The starting design was a 93-residue minibinder, built of strands and helices, that had no settled way of sitting on its target, a HEAT repeat domain-containing protein from Actinomycetes. Every structure and outcome here was computed, not measured in an experiment.

The target sequence, possibly one domain of the full protein: MNQEVFGVEPLRLEIARHNWSLLRSFRGDASTLPAAVEALVCAGSDDKAREAYWRIDNVAMVQGRLSESVVPLTSCLLAGLPLAGEAARPYVFDLLAVIAGGHGDHVDSSVVGPVSAKECVRQMAECLPVFVDELFRRGNSSCVDILLMCAVFDPRLRNRVEAVFRSALQEPTCGPISDLIESSLADLD

The starting binder: MKFKIGRSTILESENYYFNVLVKTSGDSVVIKVSAVPKDEFSPIALLSNVAAVAEIPLEKYKESDVEKAVKEMIKEIEENGIPDEILEVEVVK

Predicted starting complex, target first:
């Protein structure tokens, strides 16, 4: 038996846990999201990653508004993140940041379902070291947004995230995003 | 008027409702403004009708530049209506 037959790949296992045809999105049900997430995680070029990104953004969320499908989508993005290549990786973090800052205000829940950005951010917080490591290693601005929202939704993380941001301001990789980090520190106060 | 990154805000002018999304994307802060006339308002139409975009390099990011860009986009749309092509505003400092 090999891994492909046994289904040990974390992304495919996570996808299979959900009945996407019973979840709502901005484009009807969420049944197109599994293929889009797989296409994103497996993308070997910027063009393919960007194409897959827009099969997710504008379906699961639109203009910062979320549908109920973002909860299992978050689980799948987190499961896929260790598998994503260099071309796909920034888009995975970008989607997680869009979810972290999103909400369901001004959208009818009968259309998009019950929206819980809090549950999505709770899942991200279980992987907090991943975002800290990405921030320090690559200066990834999406991680600033994700870490901020983790502290907003869970006050127990505030001091830890504050310490991370202050440390990141001393890192050369974070030099180009220092104004963003300082702005996010102000939002914690 | 302050726009938090990663968030969207609904704004109102004399004749339009706007949704303003400010987010990071790659090495930039991206601003997307959607607009719909007040007498044609629906939440889905508002969210779907991107009318203007701007991009600010993260190295040059200032919160005041976001506010300025949004005000220019809203003013342009209020004065001239929703353009046939997405308005691309350059914000460079």
């Amino acid at each position: 038996m090999n891994q492909e037959v046994f289904g040990v790949e974390p992304l495919r296992l996570e996808i299979a846990r959900h009945n996407w045809s019973l979840l709502r999105s901005f484009r009807g049900d969420a049944s197109t999201l599994p293929a889009a997430v797989e296409a994103l995680v497996c993308a070997g070029s910027d063009d393919k990653a960007r194409e897959a990104y827009w099969r997710i953004d504008n379906v699961a969320m639109v203009q910062g508004r979320l549908s109920e499908s973002v909860v299992p989508l978050t689980s799948c993005l987190l499961a896929g993140l260790p598998l994503a290549g260099e071309a796909a990786r920034p888009y995975v973090f970008d989607l997680l940041a869009v979810i972290a800052g999103g909400h369901g205000d001004h959208v009818d829940s009968s259309v998009v379902g019950p929206v819980s950005a809090k549950e999505c951010v709770r899942q991200m917080a279980e992987c907090l070291p991943v975002f800290v490591d990405e921030l320090f290693r690559r200066g990834n601005s999406s991680c600033v947004d994700i870490l901020l929202m983790c502290a907003v939704f869970d006050p127990r993380l505030r001091n830890r995230v504050e310490a991370v941001f202050r440390s990141a301001l001393q890192e050369p990789t974070c030099g180009p995003i220092s104004d963003l980090i300082e702005s996010s520190l102000a939002d914690l106060d | 008027m302050k726009f938090k990154i990663g968030r969207s805000t609904i704004l109102e002018s004399e004749n339009y409702y706007f949704n303003v999304l400010v987010k990071t994307s790659g090495d930039s802060v991206v601003i997307k403004v959607s607009a719909v006339p007040k007498d044609e308002f629906s939440p889905i139409a508002l969210l779907s009708n991107v009318a203007a975009v701007a991009e600010i390099p993260l190295e040059k990011y200032k919160e005041s530049d976001v506010e300025k860009a949004v005000k220019e986009m809203i003013k342009e749309i209020e004065e001239n209506g929703i353009p046939d092509e997405i308005l691309e505003v350059e914000v460079v400092k």

Each round tested one or more substitutions on the current lead, the best design up to that point.

## Round 1: S8N

The binder's S8, in the first strand, had no dependable contacts and became the slightly larger asparagine. The variant ranked lower than the start. Neither version had a reliable position on the target, so the contacts offered no reason.

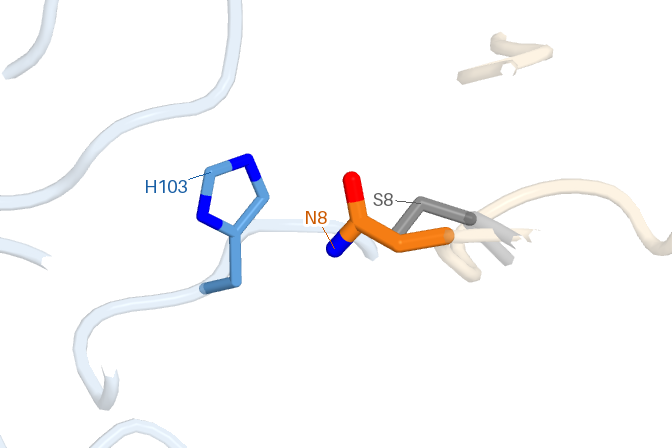
S8N near target H103, with the old binder laid onto the new pose, the old side chain in gray, the new one in orange and target residues in blue. Throughout, dashed lines are the polar contacts of just the one model drawn; the text counts only contacts that most of the models share.

## Round 2: K62H

Histidine replaced K62, a binder loop residue with no identifiable partner. The substitution was predicted to be harmless, leaving the ranking about level. The binder's placement stayed uncertain, and lysine was kept.

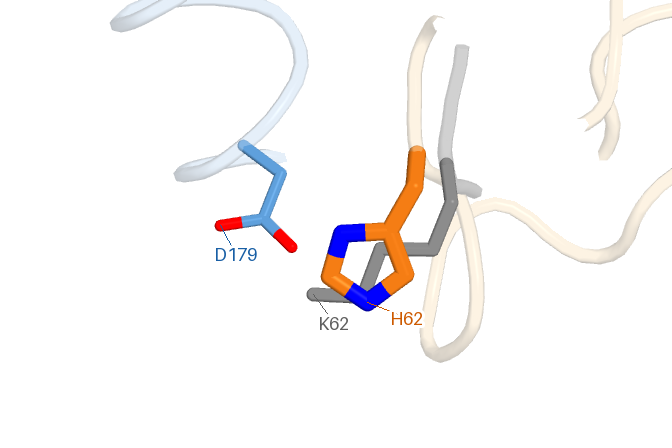
The binder's K62H, shown with target D179.

## Round 3: S34N

In the third strand of the still unplaced binder, S34 became asparagine. This was predicted to be harmful, and no clear interface emerged to show why.

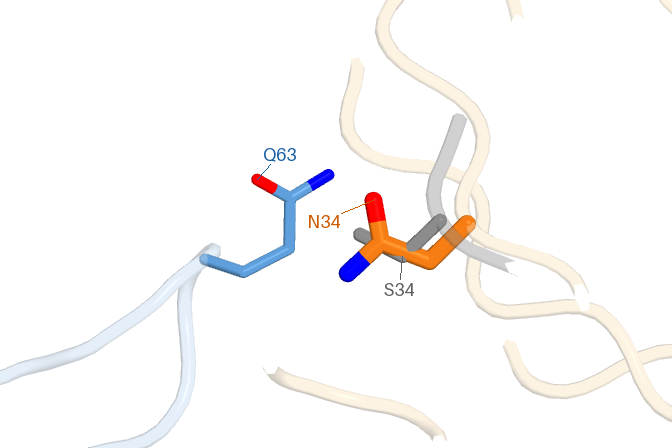
S34N on the binder, with target Q63.

## Round 4: L21A

L21A trimmed a leucine in the binder's second strand, its contacts unknown, down to a methyl group. The design ranked lower and remained without a trustworthy pose. Losing hydrophobic surface may have mattered, though that was only a guess.

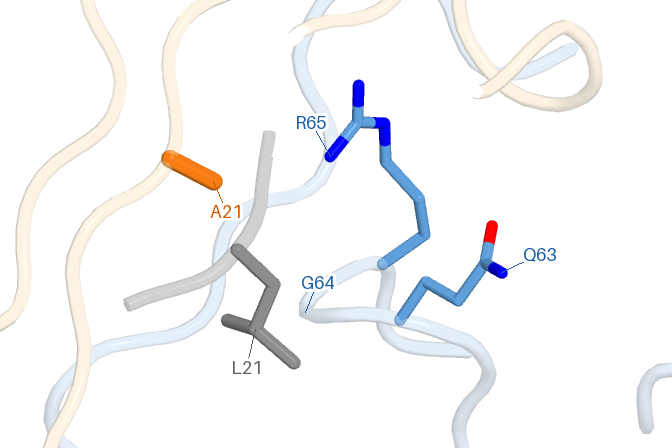
L21A, shown with target Q63, G64 and R65.

## Round 5: L21Q

The same leucine next became glutamine, closer in size but polar. Like alanine, it ranked below the start and left the docking unresolved. Both results fitted a preference for a large, mostly nonpolar side chain here, without proving one.

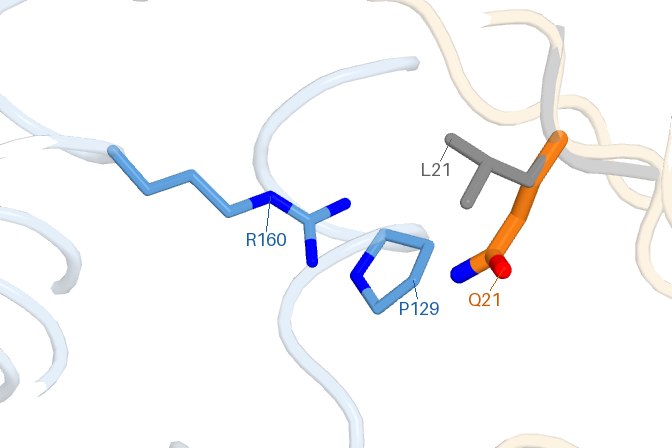
L21Q with target P129 and R160, the old binder laid onto the new pose.

## Round 6: S48D

S48, in the binder's first helix, had no established partner when it was replaced by negatively charged aspartate. The variant ranked far higher and became the current lead.

For the first time the binder took a well-defined position, with D48 forming a salt bridge to R27 in a target loop. A carboxylate complements arginine in both charge and hydrogen bonding, which serine cannot do. That pairing probably gave the binder an anchor around which its other contacts could settle.

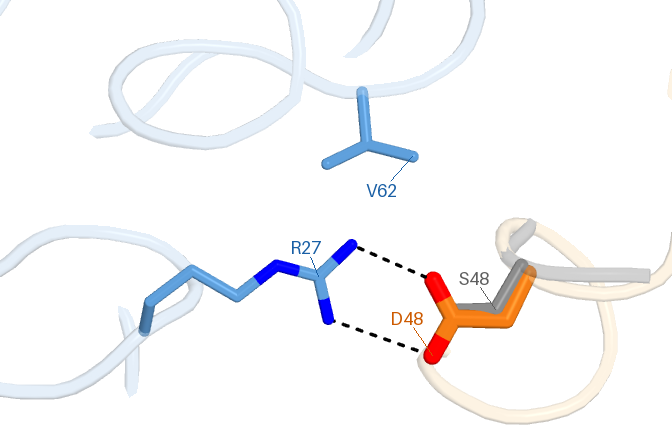
S48D, shown with target R27 and V62.

## Round 7: L21E/D48S

This pair put glutamate at binder position 21, where leucine now rested against target Q63, and returned D48, the partner of target R27, to serine. Together they were predicted to be very harmful.

The defined pose disappeared. Removing the salt bridge was the obvious suspect after round 6, but a charge at position 21 could also have contributed. The current lead kept L21 and D48.

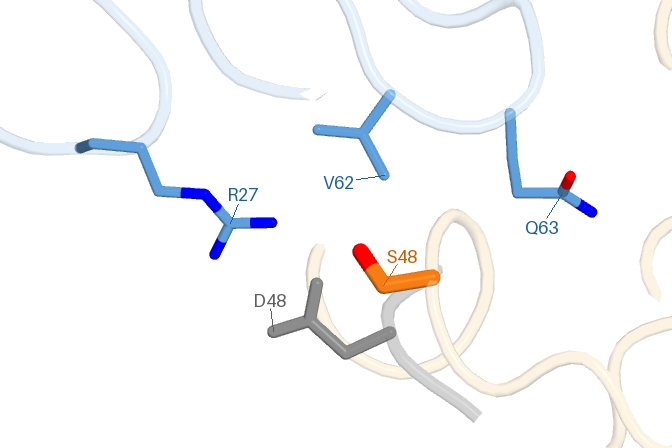
D48S with target R27, V62 and Q63, the variant laid onto the earlier design's pose.

## Round 8: K62N

The binder's loop residue K62, which had no consistent contact with the target, became asparagine. The result ranked lower than the current lead. Asparagine found no lasting partner either, so direct contacts did not explain the drop.

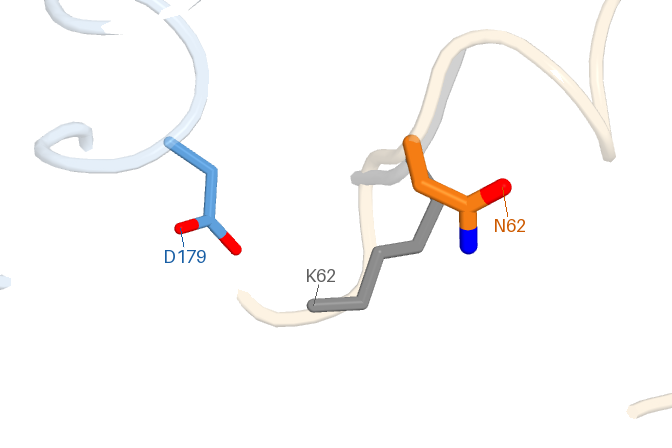
The binder's K62N, shown with target D179.

## Round 9: N19E

N19, in the binder's second strand, hydrogen-bonded to target R65 and to the backbone of target Q63. Swapping it for glutamate gave a design that ranked far lower and could no longer be placed reliably.

An acid near arginine might have looked attractive. However, asparagine's amide can both donate and accept hydrogen bonds, whereas charged glutamate only accepts them and reaches one carbon farther. This target loop likely needed the shorter, more versatile group.

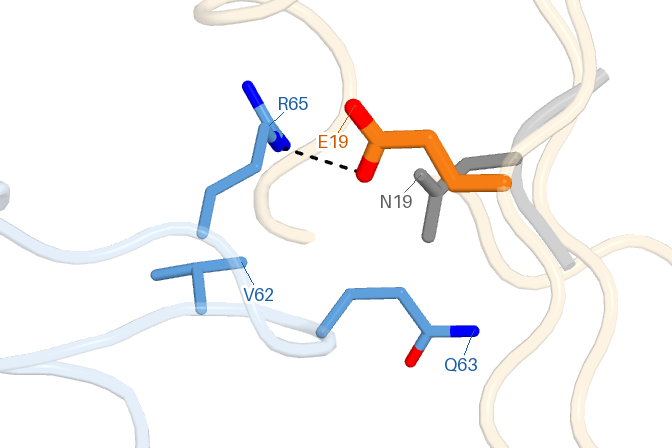
N19E, shown with target V62, Q63 and R65.

## Round 10: T24W

Farther along the same strand, tryptophan replaced T24, which lay against target S141 and L180 and hydrogen-bonded to target D145. The prediction was that this would be severely harmful.

The binder lost its settled position. Threonine had fitted a small hydroxyl-bearing side chain against the target's helices, and a bulky indole probably could not occupy the same space or reproduce that hydrogen bond.

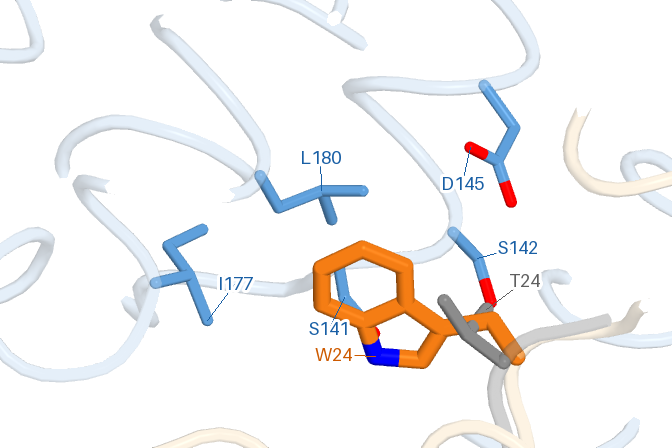
T24W with target S141, S142, D145, I177 and L180, the variant laid onto the earlier design's pose.

## Round 11: G6R/L47Y

Arginine replaced G6 in the binder's first strand, which only grazed target A97, V98, G101 and G102. Tyrosine replaced L47 in the first helix, which nestled among target F26, V62, Q63 and R65. The combination ranked lower.

R6 formed a salt bridge with target D94, hydrogen-bonded to S142 and touched A97 and D145. Y47 kept target V62 and R65 and hydrogen-bonded to the backbone of H106, but gave up F26 and Q63. Binder K23 also slipped off target V98. The lost packing may have outweighed the new polar contacts, though neither substitution could be blamed alone.

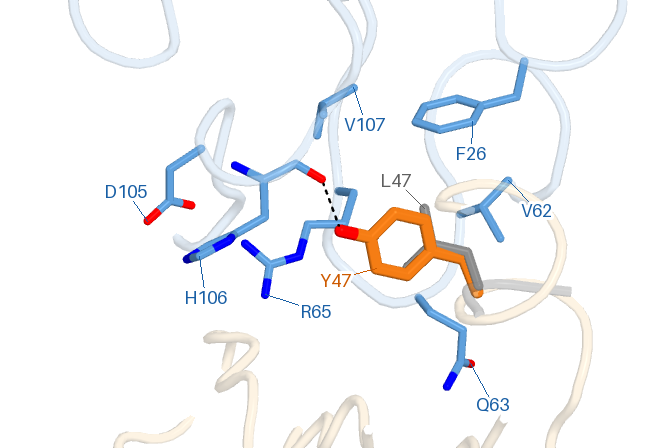
L47Y among target residues including F26, V62, Q63, R65 and H106.

## Round 12: V50E

V50, a binder loop residue leaning on target Q63, became glutamate. This substitution was predicted to be harmful.

E50 made a hydrogen bond to Q63, while binder L47 lost its contact with that same target residue. A charged group must shed water to join an interface, and the new bond perhaps failed to repay both that cost and the missing packing.

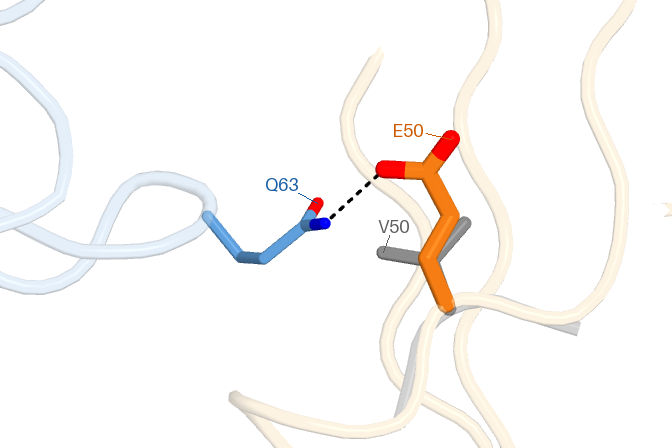
V50E on the binder, with target Q63.

## Round 13: T24E

Glutamate was tried next in place of binder T24, the hydrogen-bond partner of target D145 and neighbour of S141 and L180. The variant ranked far below the current lead.

No dependable pose remained, plausibly because the new carboxylate repelled D145. Taken with tryptophan, this suggested that the site favored a small, neutral hydrogen-bond donor.

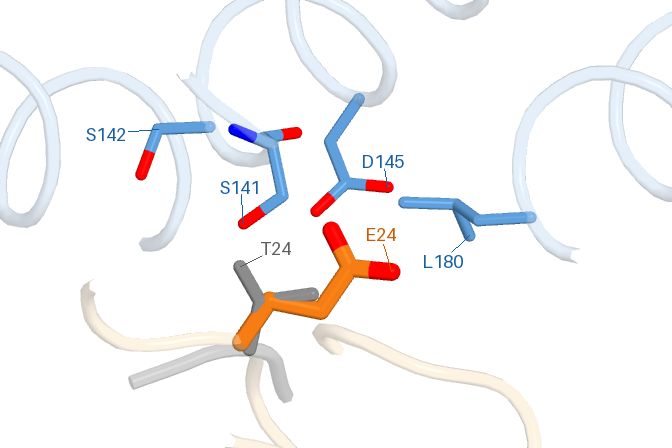
T24E, shown with target S141, S142, D145 and L180.

## Round 14: I44V

I44, in the binder's first helix, touched the ring of target F26. Shortening it by one carbon to valine produced a lower-ranking design.

V44 no longer held any regular target contact. Elsewhere, binder T24 traded its hydrogen bond with target D145 for one with S141, and binder K23 and L58 came away from target V98 and L180, respectively. Isoleucine's extra reach seemed to help seat the whole binder.

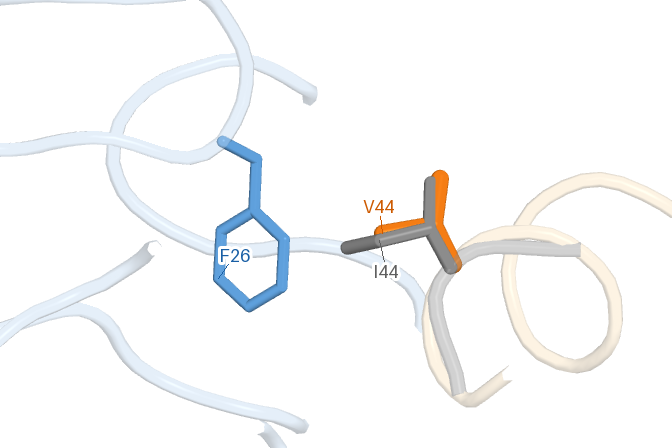
I44V on the binder, with target F26.

## Round 15: S34Q

The binder's S34, now hydrogen-bonded to target Q63, was lengthened to glutamine. The change was predicted to be harmful.

Q34 pressed against Q63 without the hydrogen bond. Binder S8 and N19 lost their bonds to target R65, and T24 again switched from target D145 to S141. Binder P43 gained a backbone hydrogen bond to R65 and a contact with target D108. The longer side chain probably disturbed a closely spaced polar network, in keeping with asparagine's earlier result here.

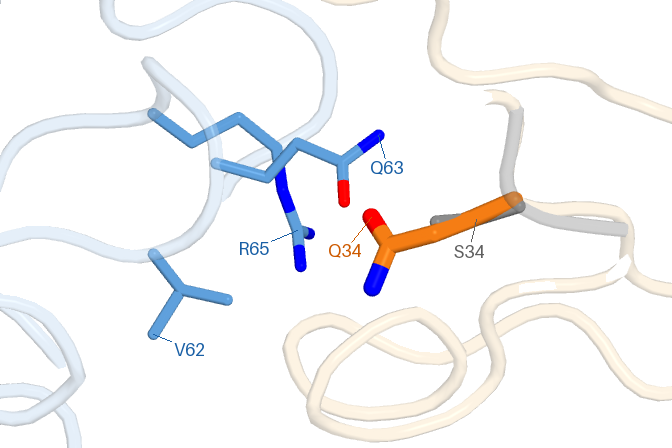
S34Q, shown with target V62, Q63 and R65.

## Round 16: L21Y/D65L

Tyrosine replaced binder L21, which lay against target Q63, and leucine replaced D65, a residue in the binder's second helix with no persistent target contact. The pair ranked higher and joined S48D in the current lead.

Y21 covered both Q63 and G64 of the target, while L65 still had no regular partner there. Contacts with target Q63 shifted: the backbone of binder L47 gained a hydrogen bond to it, L47 and V50 stopped packing against it, and N19 lost its bond to the Q63 backbone.

A flat ring can lie well over the exposed backbone at a glycine, which would fit the poorer showing of smaller or more polar residues at position 21. Still, D65L might have helped through the binder's fold or charge, and neither substitution was tested alone.

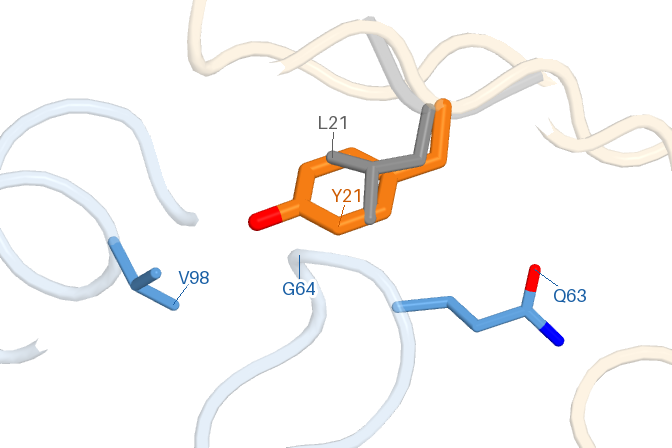
L21Y, shown with target Q63, G64 and V98.

## Round 17: F41Y

F41, in a binder loop, had no sustained contact with the target, and F41Y added a hydroxyl to its ring. The substitution was predicted to be helpful and was carried forward.

Y41 settled against target H106, although binder S8 lost hydrogen bonds to target R65 and H103. Contact between the tyrosine and histidine rings may have accounted for the gain. No hydrogen bond from the new hydroxyl to the target appeared, so its exact role stayed unclear.

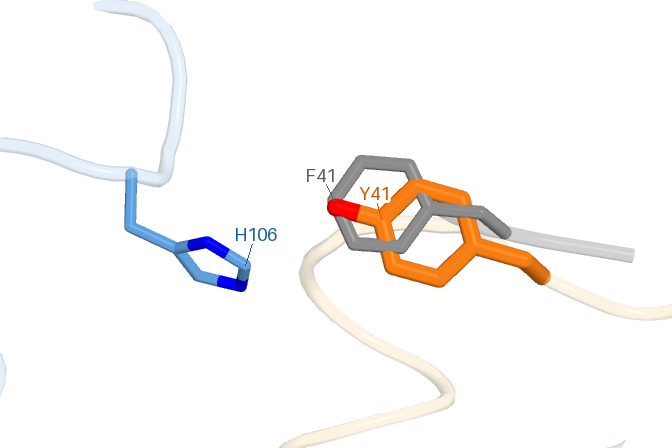
F41Y on the binder, with target H106.

## The final design and what the target wants

The best design carried F41Y and the substitutions kept before it, L21Y/F41Y/S48D/D65L in all. It ranked far higher than the start and had a confidently predicted interface.

Its sequence: MKFKIGRSTILESENYYFNVYVKTSGDSVVIKVSAVPKDEYSPIALLDNVAAVAEIPLEKYKESLVEKAVKEMIKEIEENGIPDEILEVEVVK

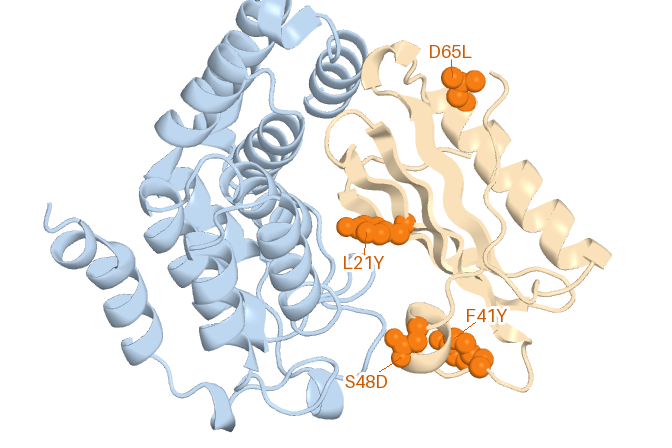
The whole final complex, with the target in pale blue, the binder in pale orange and side chains that differ from the start as orange spheres.

Above all, the predictions favored aspartate at binder position 48, paired with target R27. Beside it they favored hydrophobic side chains with enough reach: isoleucine at 44 against target F26 and V107, and probably leucine at 47 against V62, R65 and H106. Tyrosine at binder position 41 extended the coverage of H106.

Along the target loop from Q63 to R65, the preference was for short, neutral hydrogen bonders, namely binder N19 and S34. A broad ring at position 21 also appeared to suit this loop, though its support came jointly with D65L.

Against the target's helices, the predictions favored a small hydroxyl-bearing residue at binder position 24, facing D145. The final model also had salt bridges from binder K4, K23 and K62 to target D187, D94 and D179, respectively, with binder L58 and Y61 resting on target L180. Of those binder positions, only 62 was ever varied.

The predictions argued most strongly against glutamate at binder position 19 or 24, great bulk at 24, and giving up D48 alongside L21E. They also disfavored lengthening S34, shortening I44, putting asparagine at 62, and adding polar contacts at the expense of existing packing, as with V50E and G6R/L47Y.